# A nanobody against a bacterial HEAT repeat protein

The surface this nanobody covered was a helical patch on a bacterial HEAT repeat domain-containing protein, where leucine, alanine and tyrosine lay among glutamines and charged side chains. Every structure and every effect on binding described here was computed, and none was measured.

Target sequence: MARQSPGHATFPLLVMTMPSILSKLEGGDRRSIGRSNEVVAEVLAEPKLFSALFAGLFIENPVVRARAADAVEKISVIHPEYLRPYRVKLVGELARCEQKEVRWHVAQMLPRLGWNTREQQEVYAILTGYLCDSSSIVKTFAIQALVDLTAQAPELRLAVLQQLKKLTVIGTPAMKARSRKLLVELSGSTGLPARSAKGRRDG

Starting nanobody: QVQLVESGGGLVQAGGSLRLSCAASGFTNLDYVSYWYRQAPGKEREWVAAIDPSDGSTEYADSVKGRFTISRDNAKNTVYLQMNSLKPEDTAVYYCYVLKDLGYWGQGTQVTVSA

A model of the two together, with the target as the first chain:
């Protein structure tokens, strides 16, 4: 006797169960952010919507994934603590996501979370792996993210300086330019005295 | 295969000095930043010092600045930690660490500073 439950088996699981906040991220030119800024404002006004937005990073539609990643990243500038429940996902499947738009937003978000010493080493490895990414945008955000990570991980400062020095030689033009700027900025934050310009009164 | 072996730990009175060594074998830590970490009983492992072997640059945790000195002998492929003006709070297992593609830890050496 064949058991058929077409309404039950097909309806809730086969219908895309998209929260209304994610439906605002559908449609339009895939190169645009769509209504991402409206979604950001809505979640900032009603923080409990953040989990529904974050689920958009796992939806099959790549346009929704990219726009959700953009919105999540923007919110995390203001409220980095909203990322805390998703730490494992961020260093796991999202860090390895095939979609470059997701990865370049992950790169920006990783240093915004507080990590212990062991976790900081894992985040460092992810970001240095991104320096070899196929996407120049992922690479460029990874350079900035490595520098941002040193704020919580001063022990990584020398390793990040070493990476920046290499990238001034072997990186793409964009990477070289970013690395030169950041090398100057990060070297100036070493605790060294203010620049000893030639022509100081005593010298 | 990279191996890191620490030595030079022991018991010392407060105000005393010790020199730790970390001998590295394998091809690789000439170009990679080397570190000392420590772990006191019941506490998380914490960073102590770092050295970039390519230019000799060093960094120290605030708690040890001015008392500890990290150095490297490239010919011996060995990293040192000179610890002066030791305090009971410096009591810990001290670990050598090298950050290459992967992180490599030594087995640790015990330092005990008695009051």
């Amino acid at each position: 006797m064949a058991r058929q439950s077409p309404g039950h088996a097909t309806f809730p699981l086969l219908v895309m169960t998209m929260p209304s906040i994610l439906s605002k991220l559908e449609g339009g030119d895939r190169r645009s952010i769509g209504r991402s800024n409206e979604v950001v404002a809505e979640v900032l006004a009603e923080p409990k919507l953040f989990s529904a937005l974050f689920a958009g990073l796992f939806i099959e539609n790549p346009v929704v994934r990219a726009r959700a990643a953009d919105a999540v990243e923007k919110i995390s500038v203001i409220h980095p603590e909203y990322l805390r429940p998703y730490r494992v996902k961020l260093v796991g499947e999202l860090a390895r996501c095939e979609q470059k738009e997701v990865r370049w937003h992950v790169a920006q978000m990783l240093p915004r979370l507080g990590w212990n010493t062991r976790e900081q080493q894992e985040v460092y490895a992810i970001l240095t792996g991104y320096l070899c990414d196929s996407s120049s945008i992922v690479k460029t955000f990874a350079i900035q993210a490595l520098v941002d990570l040193t704020a919580q991980a001063p022990e990584l400062r020398l390793a990040v300086l070493q990476q920046l020095k290499k990238l001034t030689v072997i990186g793409t033009p964009a990477m070289k330019a970013r690395s030169r700027k950041l090398l100057v900025e990060l070297s100036g934050s070493t605790g060294l005295p203010a620049r000893s310009a030639k022509g100081r009164r005593d010298g | 295969q990279v191996q890191l072996v620490e030595s030079g730990g022991g018991l010392v009175q407060a105000g005393g000095s010790l020199r730790l060594s970390c001998a590295a074998s394998g091809f690789t830590n000439l170009d990679y930043v080397s570190y000392w970490y420590r772990q006191a009983p019941g506490k998380e492992r914490e960073w102590v010092a770092a050295i970039d072997p390519s230019d000799g640059s060093t960094e120290y945790a605030d708690s040890v600045k001015g008392r500890f000195t990290i150095s490297r002998d490239n010919a011996k492929n060995t990293v040192y930690l000179q610890m002066n003006s030791l305090k009971p709070e410096d009591t810990a297992v001290y670990y050598c660490y090298v950050l290459k593609d992967l992180g490599y830890w030594g087995q640790g050496t015990q330092v005990t500073v008695s009051a």

Numbering runs sequentially along each chain, not by an antibody scheme; residues named here from 117 upward belong to the target, and lower numbers to the binder.

In the starting model, the binder's V33 rested against L158 and A159, Y35 and W47 met E155, and Y37 and Y97 reached Q121. CDR2 made polar contacts with R157, Q162 and K165, while L99 in CDR3 leaned on Y124. Each candidate carried two substitutions and was compared with the parent, the best design up to that point.

## D31G/A50P

The backbone of D31 in CDR1 hydrogen-bonded to the target's Q162, and A50 in CDR2 grazed L158. The D31G/A50P variant was predicted to lose affinity. It could not be placed reliably on the target. Glycine may have loosened the loop, or proline may have distorted the strand leading into CDR2.

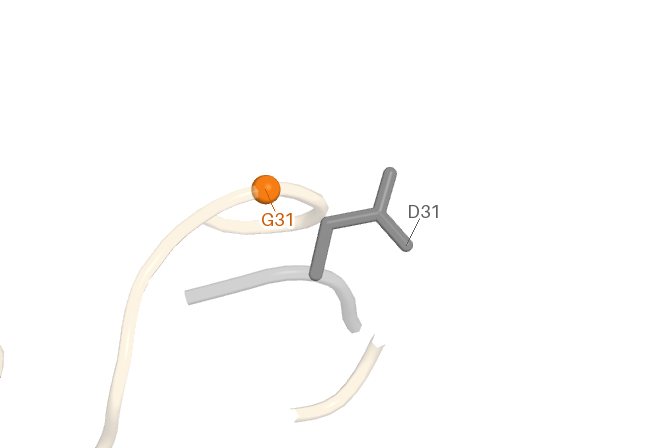
D31G, with no target residue near enough to draw; close-ups show old side chains in gray, new ones in orange and target residues in blue. In every panel, a dashed line is a polar contact in that particular model; the description keeps to bonds found in a majority of the models.

## K100R/D101N

Neither of these CDR3 residues had a persistent contact with the target. With K100R/D101N, the binder was expected to bind about as tightly, and the parent stayed. R100 found no lasting partner and N101 only brushed A125, consistent with the lack of change.

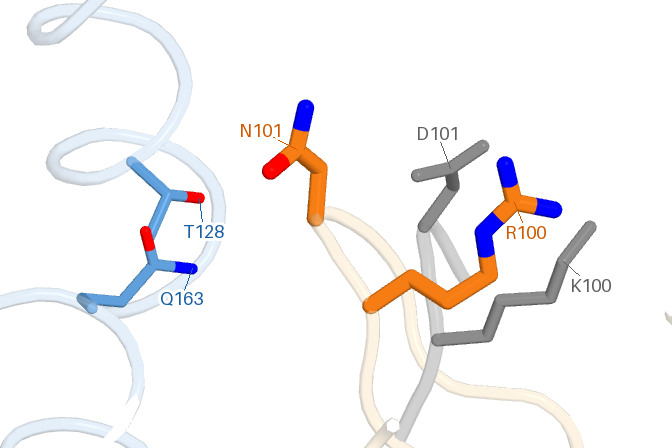
K100R and D101N with the target's T128 and Q163.

## S57L/E59W

In CDR2, S57 skimmed L158, while E59 lay against R157 and L158 and formed a salt bridge with the arginine. The variant's affinity probably sank far below the parent's. No trustworthy complex emerged. Both replacements were larger, so crowding near L158 was a plausible cause.

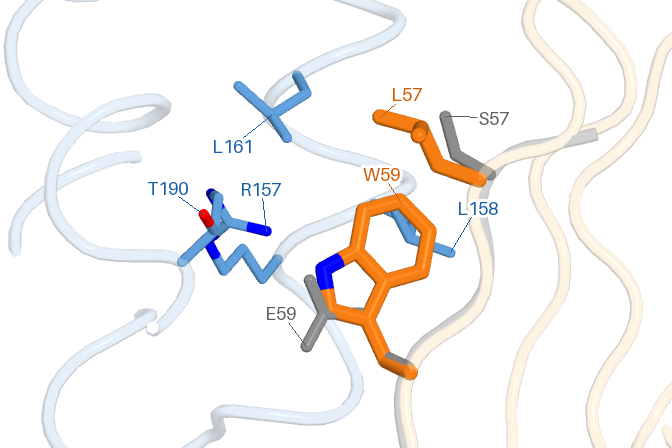
S57L and E59W, laid onto the parent's pose, near the target's R157, L158 and L161.

## Y35I/L99R

Y35 in CDR1 rested on E155 and hydrogen-bonded to its backbone; L99 in CDR3 sat against Y124. The Y35I/L99R variant lost a great deal of predicted affinity. Its position on the target became uncertain. Isoleucine could not supply the tyrosine's hydrogen bond, and arginine brought charge into a nonpolar contact, so either could have been responsible.

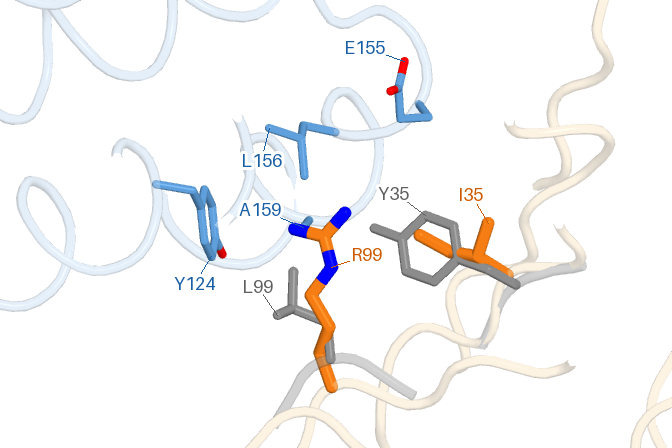
Y35I and L99R, laid onto the parent's pose, with the target's Y124, E155, L156 and A159.

## N29G/D101N

N29 in CDR1 and D101 in CDR3 both lacked a stable partner on the target. With N29G/D101N, the binder was expected to bind more tightly, and this candidate became the parent. G29 stayed out of the interface, N101 lightly touched T128, and the backbone hydrogen bond to Q162 passed from D31 to Y32. Since D101N had changed little alongside K100R, glycine may have helped by letting CDR1 resettle, although it was never tested alone.

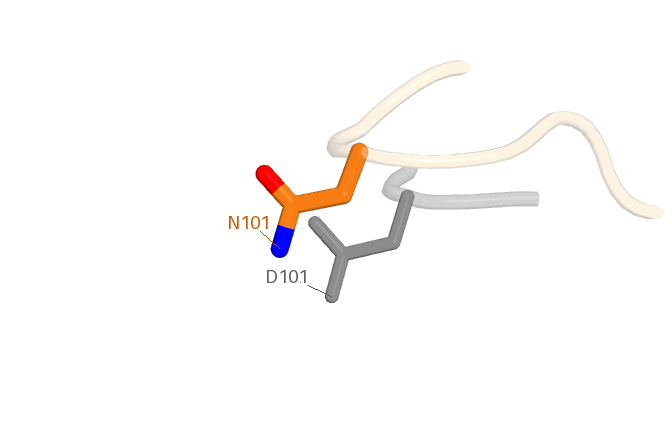
D101N, with no target residue close enough to appear.

## Y32F/S57K

Y32 in CDR1 now held Q162 through its backbone, and S57 in CDR2 remained at the edge of L158. This variant's affinity probably fell well below the parent's. The model gave no dependable placement. Phenylalanine could in principle keep a backbone bond, so the contacts did not explain the loss, though serine 57 had again given way to something larger.

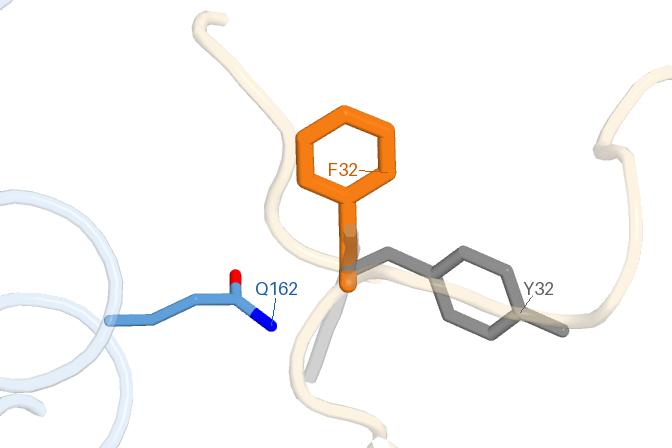
Y32F beside the target's Q162.

## E59S/Y97P

E59 in CDR2 covered R157 and L158 and paired with the arginine's charge, while Y97, at the base of CDR3, lay against Q121. The E59S/Y97P variant was predicted to lose much of its affinity. No convincing binding mode was found. Serine was probably too short to cover the same surface, and proline both removed a ring and risked disrupting a strand.

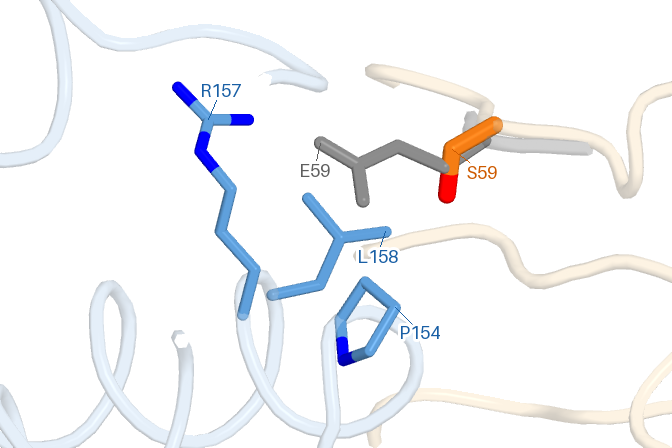
E59S, laid onto the parent's pose, facing the target's P154, R157 and L158.

## Y32D/K100F

Y32 supplied CDR1's backbone bond to Q162, and K100 in CDR3 just reached Y124. With Y32D/K100F, the binder was expected to bind far less tightly. D32 only grazed Q162 and K166, F100 made no lasting contact, and the backbone bond reverted to D31. This suggested that the CDR1 arrangement gained earlier had been undone, though the phenylalanine could have contributed to the loss.

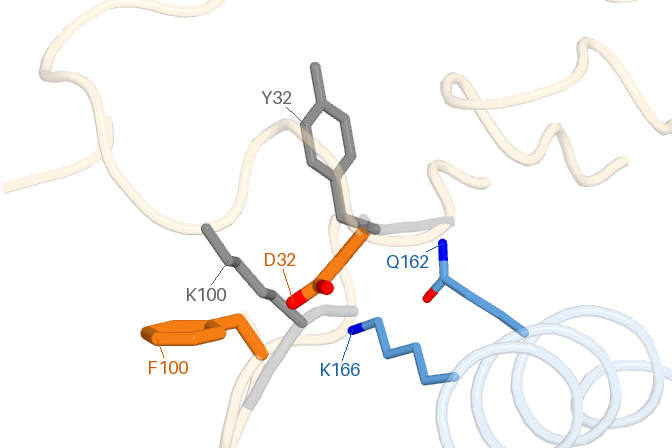
Y32D and K100F with the target's Q162 and K166.

## Y97F/L99D

In CDR3, Y97 leaned on Q121 and L99 on Y124. The variant's affinity probably dropped far beneath the parent's. Its docking was too uncertain to yield contacts. Removing a hydroxyl was the milder change, so I suspected the aspartate, whose charge would be costly to bury against an aromatic ring.

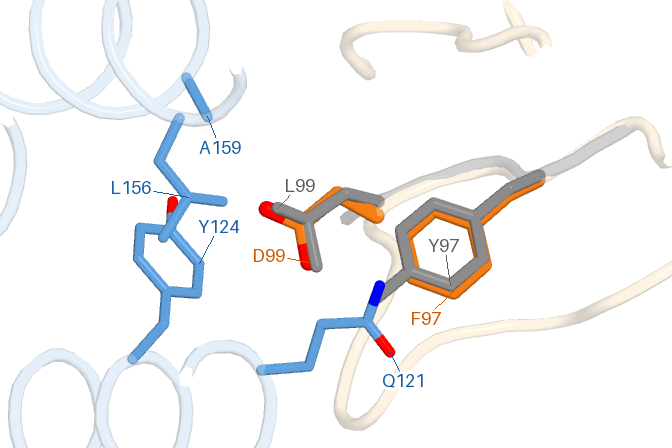
Y97F and L99D, laid onto the parent's pose, with the target's Q121, Y124, L156 and A159.

## D31Q/L99K

In this parent, D31 in CDR1 formed a salt bridge with K166, and L99 in CDR3 still met Y124. The D31Q/L99K variant suffered a large predicted loss of affinity. It settled into no reliable orientation. Glutamine gave up the charge that complemented K166, while lysine put a charge in the leucine's place; both were plausible liabilities.

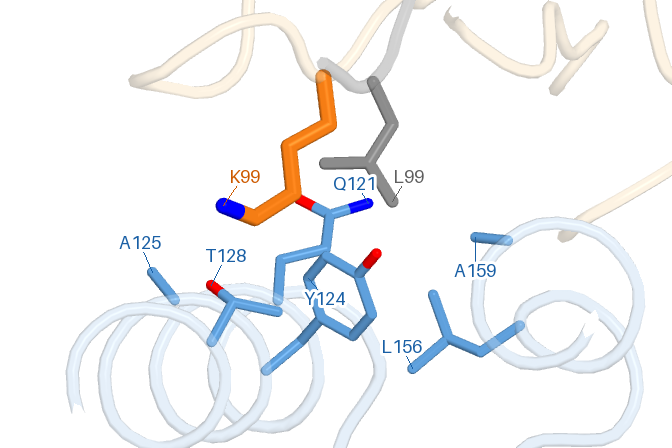
L99K, laid onto the parent's pose, among target residues including Y124, L156 and A159.

## P53M/D55L

Within CDR2, P53 had no regular contact with the target, whereas D55 made a salt bridge with K165. With P53M/D55L, the binder was expected to bind more tightly, and both substitutions were carried forward. M53 brushed Q162, L55 stayed loosely beside K165, and D52 now nestled against Q162 as well as hydrogen-bonding to it. The salt bridge was therefore dispensable in this pairing. Replacing proline may have let the loop fit more closely.

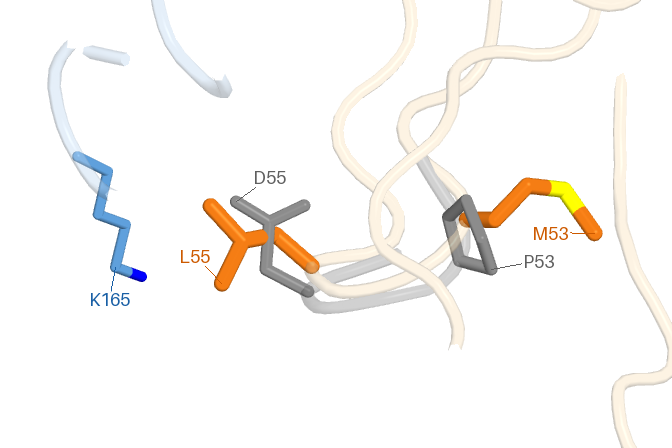
P53M and D55L with the target's K165.

## L99D/L102V

L99 lay against Y124, and its CDR3 neighbor L102 made glancing contact with A125. This variant's affinity probably ended up far below the parent's. The complex could not be modelled with confidence. Aspartate at 99 had now accompanied large losses with different partners, which pointed to the charge more than to the modest trimming at 102.

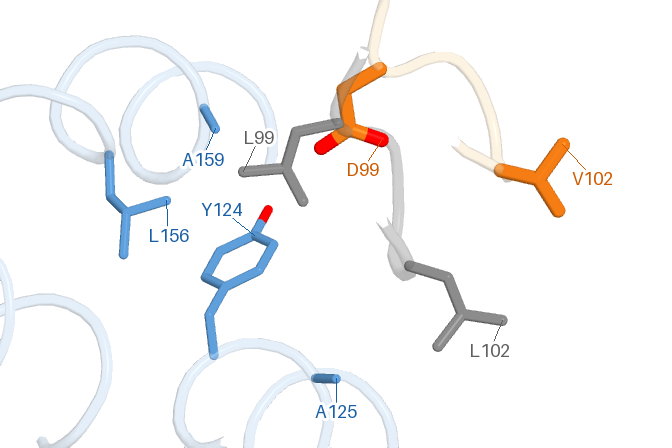
L99D and L102V near the target's Y124, A125, L156 and A159.

## D52N/T58K

In CDR2, D52 sat against Q162 and hydrogen-bonded to it, while T58 skirted L158. The D52N/T58K variant was predicted to lose affinity sharply. N52 kept a hydrogen bond to Q162 but not the close fit, K58 still only skirted L158, and Y32 lost its backbone bond to Q162. The likeliest reading was a weakened hold on that glutamine, though either substitution could have caused it.

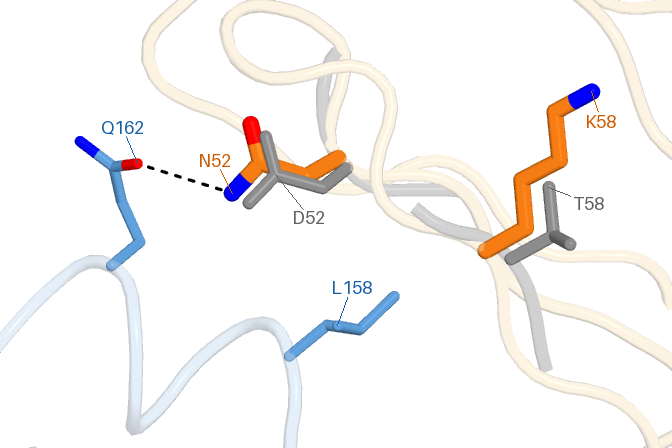
D52N and T58K with the target's L158 and Q162.

## Y35W/E59F

Y35 in CDR1 lay on E155 and bonded to its backbone, and E59 in CDR2 spanned R157 and L158, salt bridge included. With Y35W/E59F, the binder was expected to bind much less tightly. No credible placement resulted. Tryptophan lacked the tyrosine's hydroxyl and needed more room, and a rigid ring at 59 may have fitted poorly.

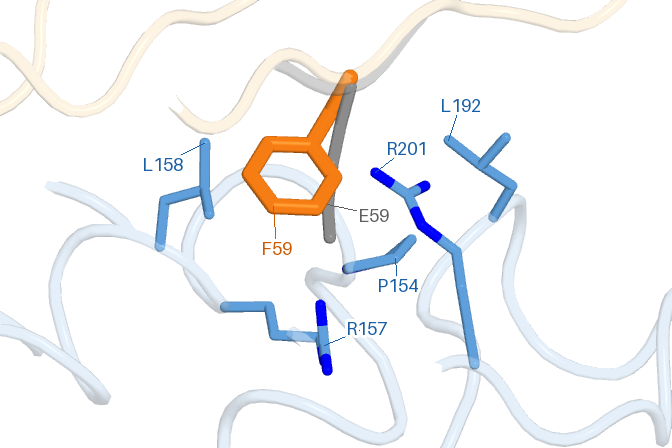
E59F, laid onto the parent's pose, near target residues including P154, R157 and L158.

## E59M/K100R

E59 in CDR2 still paired with R157 and rested on it and L158, while K100 in CDR3 now just grazed Q163. The variant's affinity probably rose above the parent's, and it became the new parent. M59 kept the contact with R157 and L158 without a salt bridge, and the backbone of R100 hydrogen-bonded to Y124. A long, flexible side chain may have suited position 59 better than serine or a ring. K100R had made no difference when paired with D101N, but the parent had since changed, so the credit could not be divided.

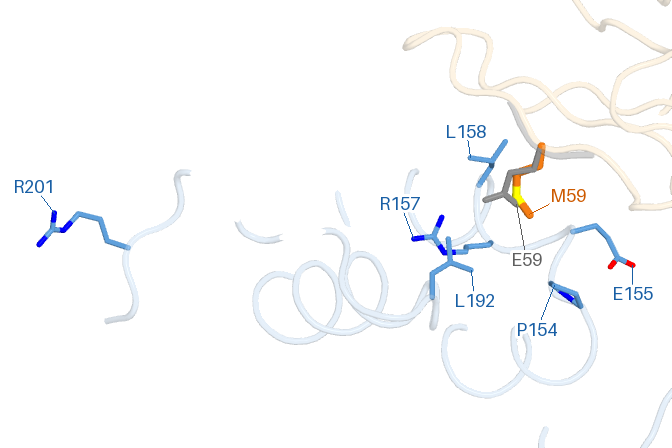
E59M among target residues including P154, E155, R157 and L158.

## D31A/I51Y

D31 in CDR1 lay against K166 and formed a salt bridge with it, and I51 in CDR2 touched L158 only lightly. The D31A/I51Y variant showed a steep fall in predicted affinity, and the parent was kept. Its binding geometry was left unresolved. Alanine could not pair with the lysine, and tyrosine may have been too bulky for a position that usually faces the nanobody's core.

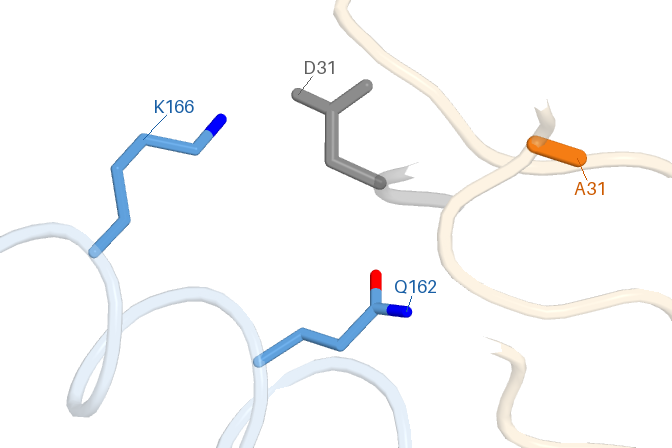
D31A, laid onto the parent's pose, with the target's Q162 and K166.

## The resulting design

The best design overall carried N29G/P53M/D55L/E59M/K100R/D101N. It was predicted to bind far better than the starting nanobody, with a confidently modelled interface.

Final nanobody: QVQLVESGGGLVQAGGSLRLSCAASGFTGLDYVSYWYRQAPGKEREWVAAIDMSLGSTMYADSVKGRFTISRDNAKNTVYLQMNSLKPEDTAVYYCYVLRNLGYWGQGTQVTVSA

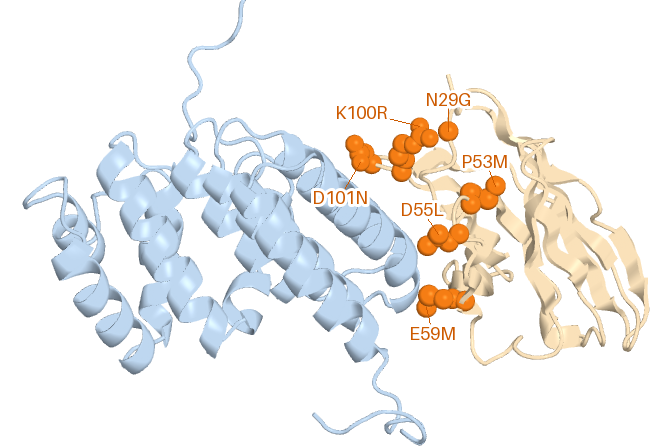
The whole final complex, with the target in pale blue, the binder in pale orange and the side chains that differ from the start as orange spheres.

## What this target wants from a binder

The predictions favored a close hold on the target's Q162, through the binder's D52 side chain and Y32 backbone, with an acidic residue at 31 facing K166. They favored nonpolar cover for the neighboring surface: V33 on L158 and A159, L99 on Y124 and A159, and a long, flexible methionine at 59 across R157 and L158. The salt bridges to R157 and K165 could be given up, and CDR2 accepted hydrophobic residues at 53 and 55.

Aromatic side chains carried much of the rest, with Y35 and W47 at E155, Y37 at T117, and Y97 and W105 at Q121. Hydrogen bonds from Y35 to the E155 backbone and from W105 to Q121 secured these contacts. In CDR3, the R100 backbone bonded to Y124, while N101 bonded to Q163 and, through its backbone, to T128.

Because substitutions came in pairs, the warnings are inferences. The predictions argued most consistently against a charge of either sign at 99. They also disfavored removing the aspartate at 31 or 52, replacing the tyrosine at 32, 35 or 97, enlarging S57, putting serine or an aromatic ring at 59, and introducing proline at 50 or 97.